# Problems in Nanobody Design: Reading a Mixed Face on a Replication Initiation Protein

## The site

The target is a replication initiation protein from Gammaproteobacteria, or perhaps one domain of it. The binder is a nanobody, which makes most of its contacts through three loops: CDR1, CDR2 and CDR3.

The site poses a mixed chemical problem. Greasy target residues (Phe10, Leu15, Trp16, Val17, Leu71) lie among charged ones (Lys61, Asp65, Lys69), and exposed strand edges offer backbone hydrogen bonds. A binder has to satisfy all three.

No laboratory measurement stands behind these pages: the structures are computed, and each effect is called from a structure prediction model's interface score.

Target sequence: MRLYESLAQFKSSGLWVTTHAWLNDRFVLPESLQKNLAELKRYFLDPALKQINEKTPLLAKYSIDDSGKFLFSIIDKQNPV

Starting nanobody, numbered sequentially along the chain: QVQLVESGGGLVQAGASLRLSCAASGSSYIYSYGLMGWYRQAPGKQRELVAAINNYDDETNYADSVKGRFTISRDRAKNMVYLQMNSLKPEDTAVYYCNFRLVYLGEEYRSWGQGTQVTVSS

A model of the two together, with the target as the first chain:
């Protein structure tokens, strides 16, 4: 749950904006994910968020803005507001 | 740095409406993001969240005590966030604070306004 650690760190802010490059570096991602957004989503983000949302107090989702930045919205289900 | 200035508070009768405004200024590149919120603090109580809006996609969240009565909204062009407060009750009496929170490309932004008093008489 390494993505969980970042989500938990930033949950008090509610919104965390980062880049593909930051994710590659922070999580030491395989080369196939570093250059391919579809594979990053399929093999890293979507599985990790599914587990986090099912197994932890966090509810997180993401979107990608027009410049390619990742916007993570984070709610603590135990303190939802 | 994001600076926040609230306005629109006042003394009103129970059942009345007020609209609070929060003007954001400072670093303009981050205004497209962030979580803006309204908090309130009544005398002798802890500050509590009232409503929040995600500046990118306009998703909103409300405290249960205000659902159906209060609406948070924003004007992106003016960097304004509003709290429309309808059907006000004496229990809504508090200082209302605007808040901005964001982590953007490794930088954390957190700001509070100075507050605006809302007093609801019965």
């Amino acid at each position: 749950m390494r993505l969980y650690e970042s989500l938990a760190q930033f949950k008090s802010s509610g919104l965390w904006v980062t880049t593909h490059a930051w994710l590659n570096d922070r999580f030491v991602l395989p080369e196939s994910l570093q250059k391919n957004l579809a594979e990053l989503k399929r093999y890293f983000l979507d599985p990790a968020l599914k587990q986090i949302n099912e197994k932890t107090p966090l509810l997180a989702k993401y979107s990608i803005d027009d410049s390619g930045k990742f916007l993570f919205s984070i709610i603590d289900k135990q303190n939802p507001v | 740095q994001v600076q926040l200035v609230e306005s629109g508070g006042g003394l009103v009768q129970a059942g009345a409406s007020l609209r609070l405004s929060c003007a954001a200024s400072g670093s303009s590149y981050i205004y497209s993001y962030g979580l803006m919120g309204w908090y309130r603090q009544a005398p002798g109580k802890q500050r509590e969240l009232v409503a929040a809006i995600n500046n990118y996609d306009d998703e909103t969240n409300y405290a249960d005590s205000v659902k159906g009565r209060f609406t948070i909204s924003r004007d992106r062009a003016k960097n304004m966030v509003y709290l429309q407060m309808n059907s006000l009750k004496p229990e809504d009496t508090a200082v209302y604070y605007c808040n901005f929170r964001l982590v953007y490309l490794g930088e954390e932004y957190r700001s509070w306004g100075q507050g605006t008093q809302v007093t609801v008489s019965s």

In this first incumbent, the binder's Tyr33 (CDR1) packs on the target's Val17 and Leu71 and hydrogen-bonds to Asp65. In CDR2, Tyr56 covers Asp65 and Leu71, while Glu59 forms a salt bridge with Lys61. In CDR3, Val103 sits on Phe10 and Trp16, and its backbone pairs with that of Leu15 and Val17.

## Tyr33Gln/Tyr56Trp/Glu108Tyr

Does the Tyr33Gln/Tyr56Trp/Glu108Tyr substitution tend to improve or spoil binding to the target?

It is predicted to spoil it badly, and the incumbent stays. The model no longer places the binder reliably, so there are no new contacts to read. Glutamine has no aromatic ring to lay on the target's Val17 and Leu71, which may contribute. Tyr56 changes too, and Glu108 had only a marginal contact with Ser13, so the blame cannot be divided.

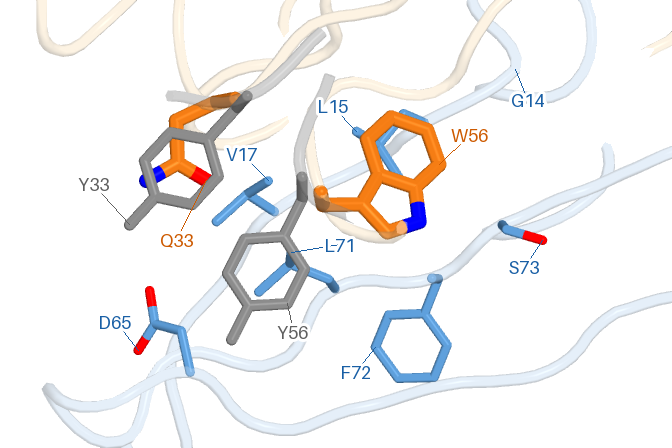
Tyr33Gln and Tyr56Trp laid onto the earlier design's pose, old side chains gray, new ones orange, and target residues including Val17, Asp65 and Leu71 blue. In every panel, a dashed line is a polar contact in that particular model; the discussion ignores those that don't recur across predictions.

## Leu35His/Asp57Asn

Determine whether binding rises after Leu35His/Asp57Asn.

No, it is predicted to fall. At the end of CDR1, Leu35 only grazes the target's Ser13 and Gly14. His35 does more: its side chain hydrogen-bonds to the backbone of Ser13 and packs on Gly14 and Leu15. In CDR2, Asp57 has a slight contact with Lys61, which Asn57 loses. Losing a negative charge near a lysine may cost something, but the contacts do not settle the matter. The incumbent is kept.

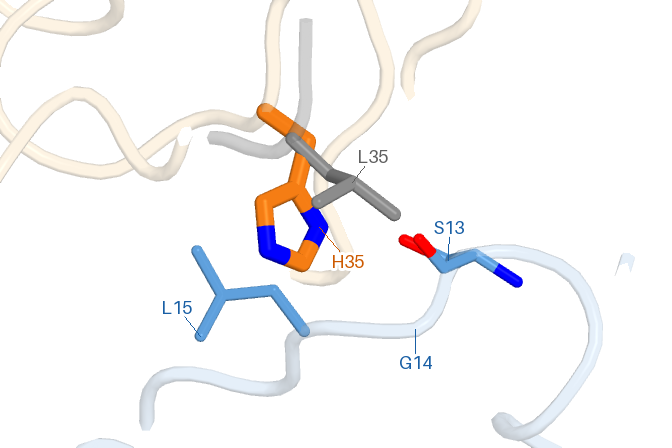
Leu35His beside the target's Ser13, Gly14 and Leu15.

## Tyr56Leu/Glu108Tyr

Compared with the incumbent, has the Tyr56Leu/Glu108Tyr design improved binding?

No, binding is predicted to decline. Leu56 still packs on the target's Leu71 and adds Lys61, Ser63 and Ser73, but it leaves Asp65. Tyr108, late in CDR3, gains a side-chain hydrogen bond to the backbone of Gln9 and packs on Phe10. More contacts, then, do not mean a better design. One possible reason is that leucine lacks the polar hydroxyl that suits tyrosine to a site both greasy and charged. The mutations are dropped.

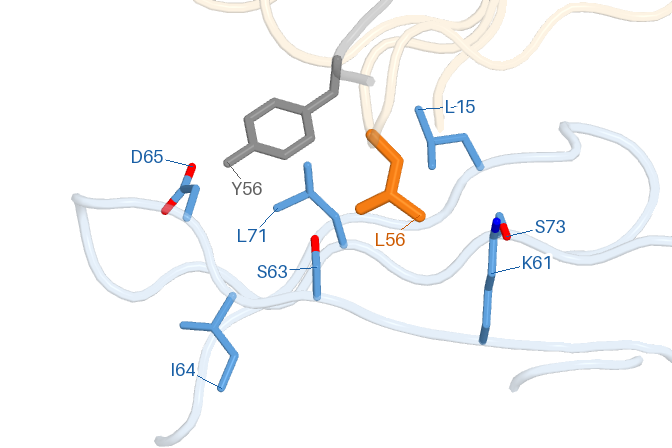
Tyr56Leu with nearby target residues, among them Lys61, Ser63, Asp65 and Leu71.

## Tyr33Phe/Arg101Leu/Tyr104Met

Does Tyr33Phe/Arg101Leu/Tyr104Met tend to improve or spoil binding?

It is predicted to spoil it severely, with no dependable placement, and the incumbent stands. Phe33 keeps the ring but cannot make tyrosine's hydrogen bond to the target's Asp65. In CDR3, Arg101 had packed on Ser13, and Tyr104 on Val17 and Lys69. All three mutations remove polar or charged groups, a likely handicap at a mixed site, though none can be singled out.

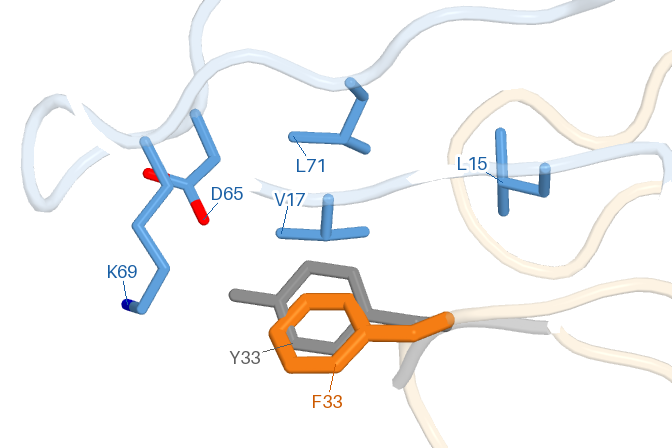
Tyr33Phe laid onto the earlier design's pose, near the target's Val17, Asp65 and Leu71.

## Ile30Thr/Ser32Phe/Tyr33Arg

Determine whether binding rises after Ile30Thr/Ser32Phe/Tyr33Arg.

No, a large fall is predicted, and the mutations are discarded. Ile30 and Ser32 have no steady contact with the target, whereas Tyr33 touches Val17, Leu71 and Asp65. Arginine's positive charge might seem to suit Asp65, but it brings no aromatic ring for the greasy neighbors. That may matter here, although the lack of a reliable pose leaves it open.

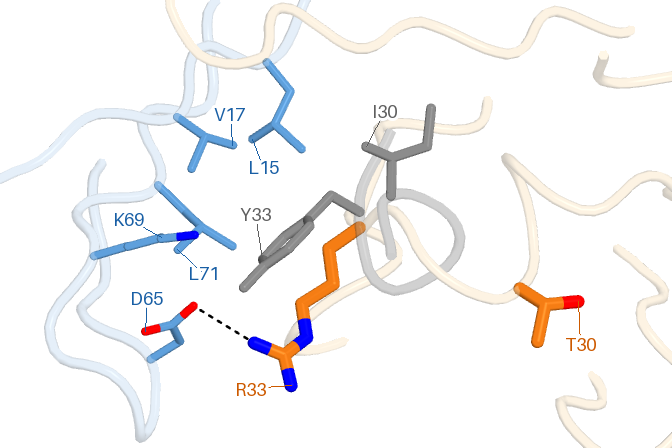
Tyr33Arg and Ile30Thr in CDR1, with target residues including Val17, Asp65 and Leu71.

## Tyr33Ser/Asn54Asp

Set against the incumbent, does the Tyr33Ser/Asn54Asp design bind better?

No, binding is predicted to be far weaker, and the incumbent remains. Ser33 is polar but small, so it probably cannot cover the target's Val17 and Leu71 as tyrosine does. Asn54, in CDR2, had only light contact with Leu15 and Ser73. The pose is again unreliable, and the share owed to Asn54Asp is unknown.

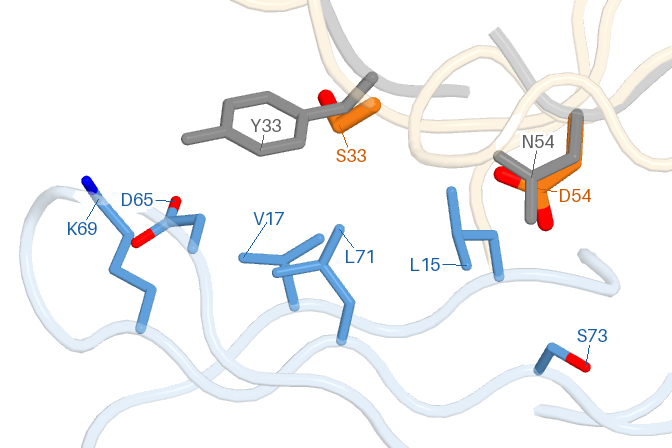
Tyr33Ser and Asn54Asp laid onto the earlier design's pose, near the target's Leu15, Asp65, Leu71 and Ser73.

## Tyr33Leu/Arg101Tyr/Glu108Asp

Would Tyr33Leu/Arg101Tyr/Glu108Asp be expected to improve binding or spoil it?

To spoil it, by a wide margin in the prediction; nothing is carried forward. Leu33 is greasy enough for the target's Val17 and Leu71 but has no polar group for Asp65. Arg101 also gives up its place on Ser13, while Glu108 had little contact to lose. With no trustworthy pose, the leucine explanation is only an inference.

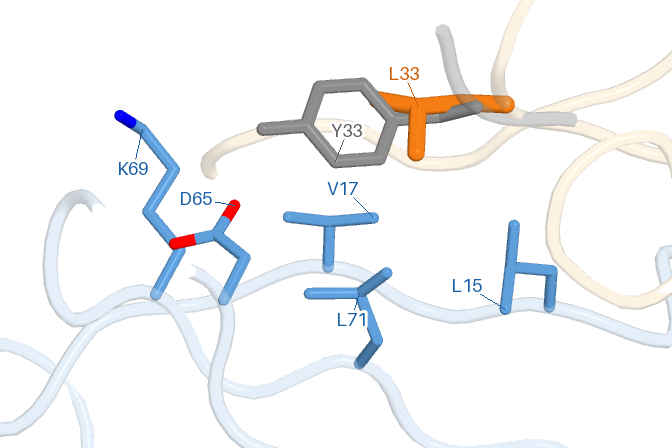
Tyr33Leu near the target's Val17, Asp65, Lys69 and Leu71.

## Ile30Thr/Tyr33Arg

Determine whether binding rises after Ile30Thr/Tyr33Arg, this time with Ser32 left alone.

No, it is again predicted to fall steeply, and the incumbent stays. The earlier failure of these two mutations therefore does not depend on Ser32Phe. Ile30 has no steady contact with the target, so losing the Tyr33 ring is the likelier problem, but the pair is never separated.

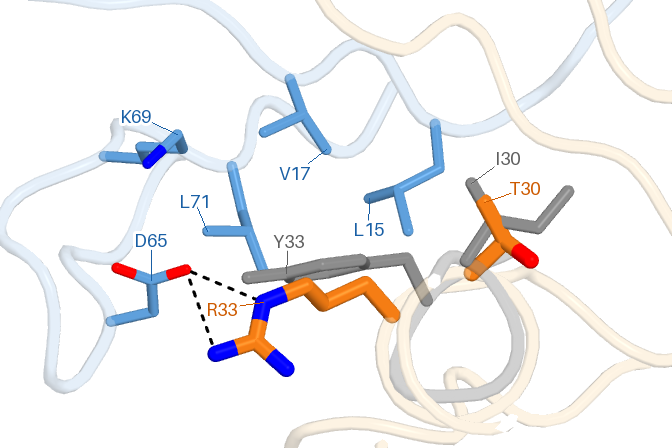
Tyr33Arg and Ile30Thr, with the target's Val17, Asp65 and Leu71 among the residues drawn.

## Tyr56Gly/Glu108Asp

Does the Tyr56Gly/Glu108Asp version improve on the incumbent?

No, binding is predicted to drop sharply, and the mutations are rejected. Glycine has no side chain, so nothing remains at position 56 to cover the target's Asp65 and Leu71. That is a plausible cause, since Glu108 barely meets Ser13 and aspartate keeps its charge. The model offers no reliable pose to confirm it.

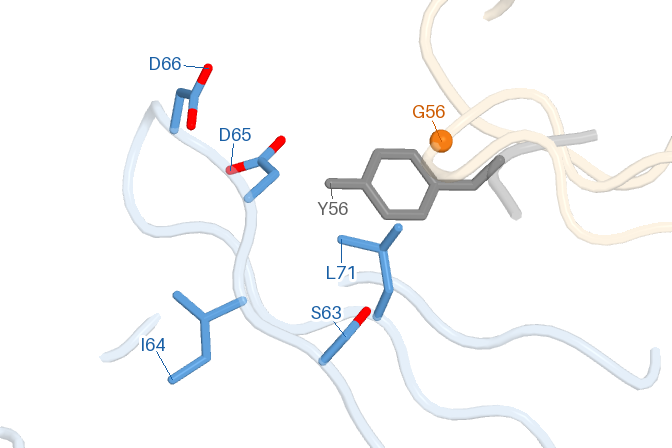
Tyr56Gly near the target's Ser63, Asp65 and Leu71.

## Ile30Leu/Tyr31Ile

Does Ile30Leu/Tyr31Ile tend to improve or spoil binding?

It is predicted to improve it, and both mutations are carried forward into a new incumbent. Neither CDR1 position has a steady contact with the target, before or after. The contacts therefore do not explain the gain, nor do they show which mutation matters.

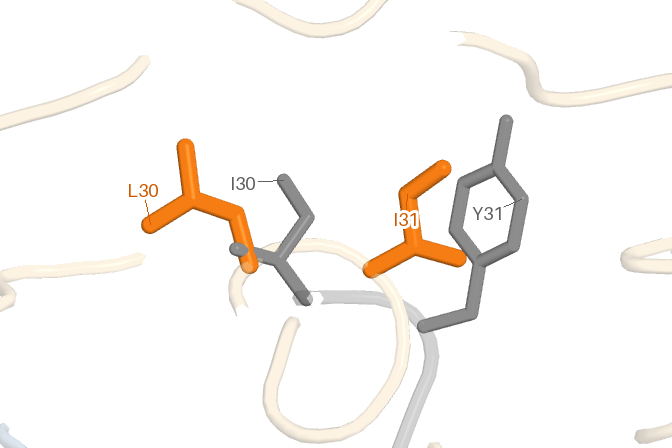
Ile30Leu and Tyr31Ile in CDR1, with no target residue close enough to be drawn.

## Arg101Leu/Leu105Ile

Determine whether binding rises after Arg101Leu/Leu105Ile.

No, a large fall is predicted, and the incumbent is retained. In it, the Arg101 side chain hydrogen-bonds to the backbone of the target's Ser12 and packs on Ser13. Leu105 packs on Thr18, Thr19 and Trp22, and its backbone bonds to Val17 and Trp22. Leucine at 101 cannot replace arginine's hydrogen bond, a probable cost. The effect of Leu105Ile cannot be separated, as no firm pose emerges.

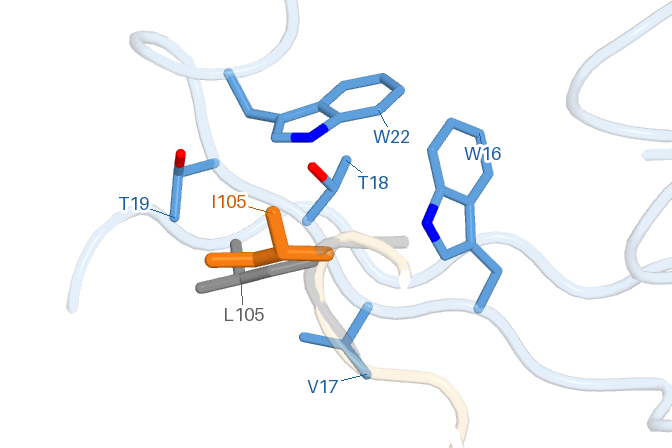
Leu105Ile near the target's Val17, Thr18, Thr19 and Trp22.

## Leu35Ile/Glu59Pro/Arg110Gln

Has the Leu35Ile/Glu59Pro/Arg110Gln design improved binding over the incumbent?

No, binding is predicted to decline greatly, and the mutations go no further. Ile35 packs on the target's Gly14 and Leu15, and Tyr33 and Tyr56 pick up hydrogen bonds to Ser67 and Ser63. Against that, Pro59 loses the salt bridge with Lys61, and Gln110 loses arginine's hydrogen bond to Ser12. Uncharged replacements for two charged partners probably cost more than the gains return.

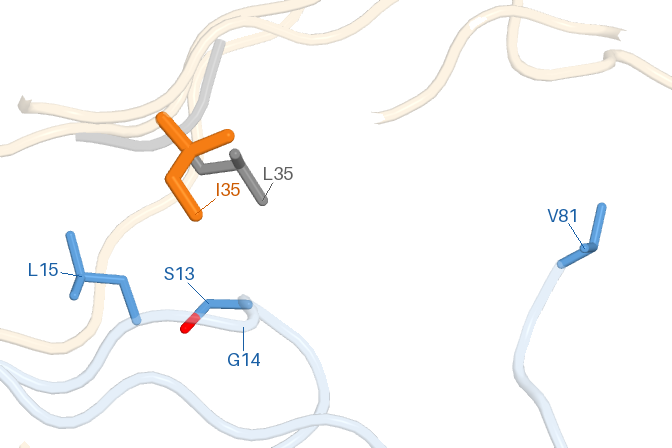
Leu35Ile near the target's Ser13, Gly14, Leu15 and Val81.

## Leu35Met/Leu102Ala/Val103Ile

Is Leu35Met/Leu102Ala/Val103Ile expected to help binding or harm it?

To harm it heavily, by prediction, so the incumbent stays. In CDR3, Leu102 packs on the target's Leu15 and Val17, and Val103 on Phe10 and Trp16. Alanine is much smaller than leucine and probably leaves part of that greasy surface uncovered. The pose is lost, so the roles of Met35 and Ile103 stay unclear.

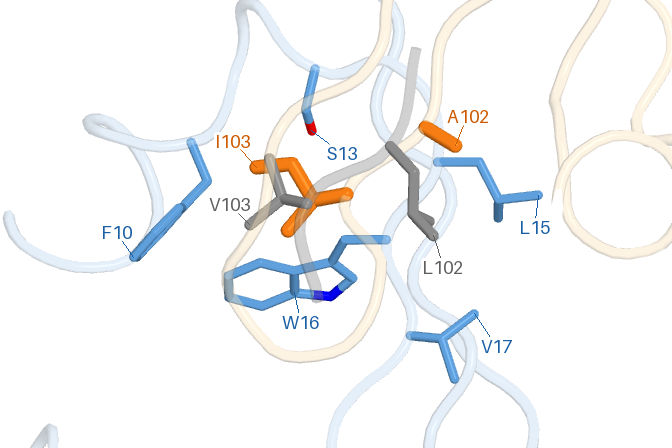
Val103Ile and Leu102Ala against the target's Phe10, Leu15, Trp16 and Val17.

## Ser32Lys/Gly34Val/Leu35Lys

Determine whether binding rises after Ser32Lys/Gly34Val/Leu35Lys.

Yes, it is predicted to rise by a large margin, and all three mutations join the incumbent. Leu35 only brushed the target's Ser13 and Leu15; the Lys35 side chain hydrogen-bonds to the backbone of Ser12 and packs on Gly14. Lys32 has no steady contact, and Val34 merely grazes Leu15. The pose also shifts: Tyr29 takes over the hydrogen bond to Asp65 from Tyr33, and Leu30 now packs on Leu71. A polar, charged tip reaching exposed backbone may help, but the three mutations are not tested apart.

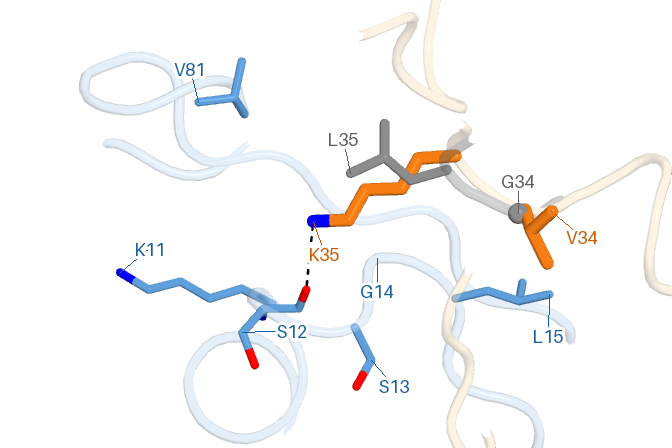
Leu35Lys and Gly34Val, with the old binder laid onto the new pose, near the target's Ser12, Ser13 and Gly14.

## Leu30Val/Asn54Trp/Asn61Met

Does the Leu30Val/Asn54Trp/Asn61Met design surpass the incumbent?

No, binding is predicted to be much weaker, and the mutations are left behind. Leu30 packs on the target's Leu71, Asn54 on Ile75, and Asn61 on Pro80 and Val81. Tryptophan is far bulkier than asparagine and may not fit where Asn54 sits. Without a dependable pose, that remains a guess, and the other two changes may share the blame.

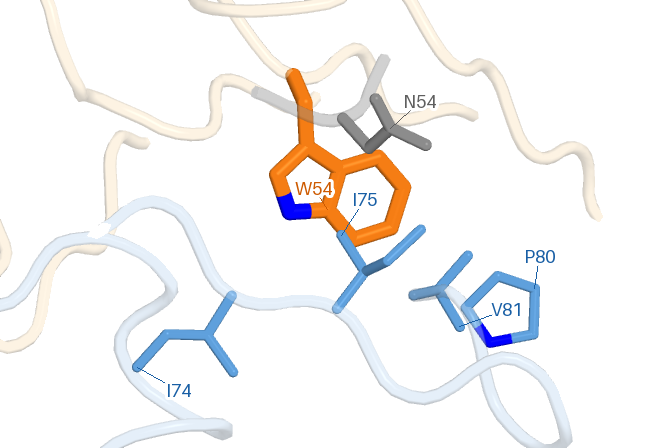
Asn54Trp laid onto the earlier design's pose, near the target's Ile74, Ile75, Pro80 and Val81.

## Asn55Gln/Val103Thr

Does Asn55Gln/Val103Thr tend to improve or spoil binding?

It is predicted to spoil it by a wide margin, and the incumbent holds. The Asn55 side chain hydrogen-bonds to the backbone of the target's Gly14, while its own backbone bonds to Ser73. Val103 packs on Phe10 and Trp16. Threonine is more polar than valine and so probably less at home against those two aromatic residues. Gln55 may also contribute, but no reliable pose shows how.

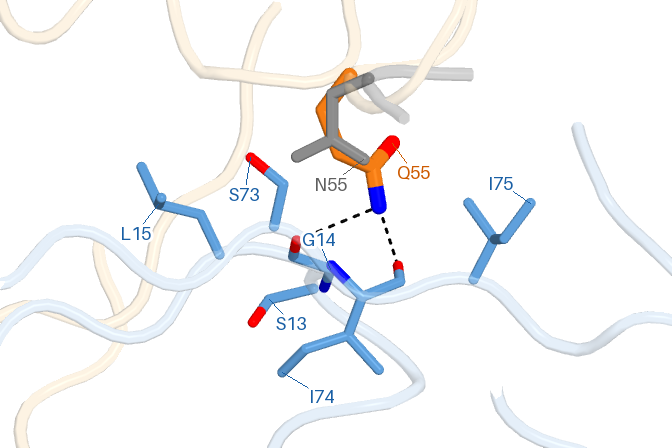
Asn55Gln near the target's Ser13, Gly14, Leu15 and Ser73.

## Tyr29His/Asn61Thr/Leu105Asp

Determine whether binding rises after Tyr29His/Asn61Thr/Leu105Asp.

No, it is predicted to fall far, and none of the three is kept. His29 loses Asp65, though Tyr33 regains it as the pose shifts. Thr61 keeps the target's Val81 but not Pro80. Asp105 gains a side-chain hydrogen bond to Thr18 and packs on Trp22, yet gives up Lys69. Elsewhere, Lys35 loses its bond to Ser12 and Leu30 its packing on Leu71. Those combined losses probably outweigh the new polar contacts.

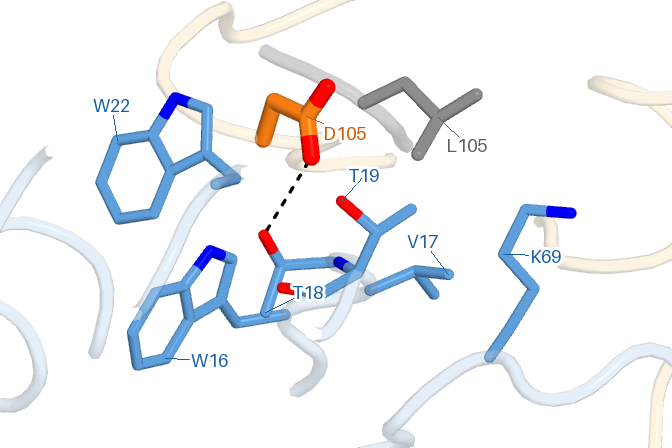
Leu105Asp near the target's Val17, Thr18, Trp22 and Lys69.

## The best design

The overall best is the incumbent carrying Ile30Leu/Tyr31Ile and Ser32Lys/Gly34Val/Leu35Lys. It is predicted to bind far better than the starting nanobody; whether it truly binds is unknown.

Final sequence: QVQLVESGGGLVQAGASLRLSCAASGSSYLIKYVKMGWYRQAPGKQRELVAAINNYDDETNYADSVKGRFTISRDRAKNMVYLQMNSLKPEDTAVYYCNFRLVYLGEEYRSWGQGTQVTVSS

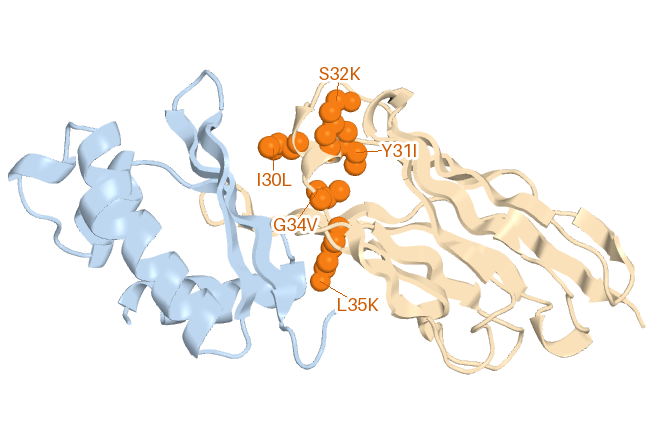
The whole final complex, target pale blue and binder pale orange, with the side chains that differ from the start as orange spheres.

## What this target wants from a binder

The predictions favor aromatic side chains with a hydroxyl at binder positions 33 and 56. Every replacement tried at either position does worse, though always alongside another mutation. In the final model, Tyr33 covers the target's Leu15 and Leu71, Tyr56 spans Leu59 to Lys61, and Tyr29 serves Asp65.

At position 35, lysine appears only in the large gain, while histidine, isoleucine and methionine appear only in losing designs. Histidine also bonds to target backbone, so such a bond is no guarantee.

In CDR3, the predictions favor keeping Arg101 near Ser12 and Ser13, and greasy Leu102, Val103 and Leu105 along the strand from Leu15 to Thr18. In CDR2, they favor keeping Asn54, Asn55, Glu59 and Asn61, though no change there is tested alone.

What to avoid, with the same caution, is trading tyrosine for a side chain that is only greasy or only polar, removing the charge opposite Lys61, or placing polar groups against Phe10 and Trp16. Nor should contacts simply be counted: some losing designs gain several, and one improvement shows none.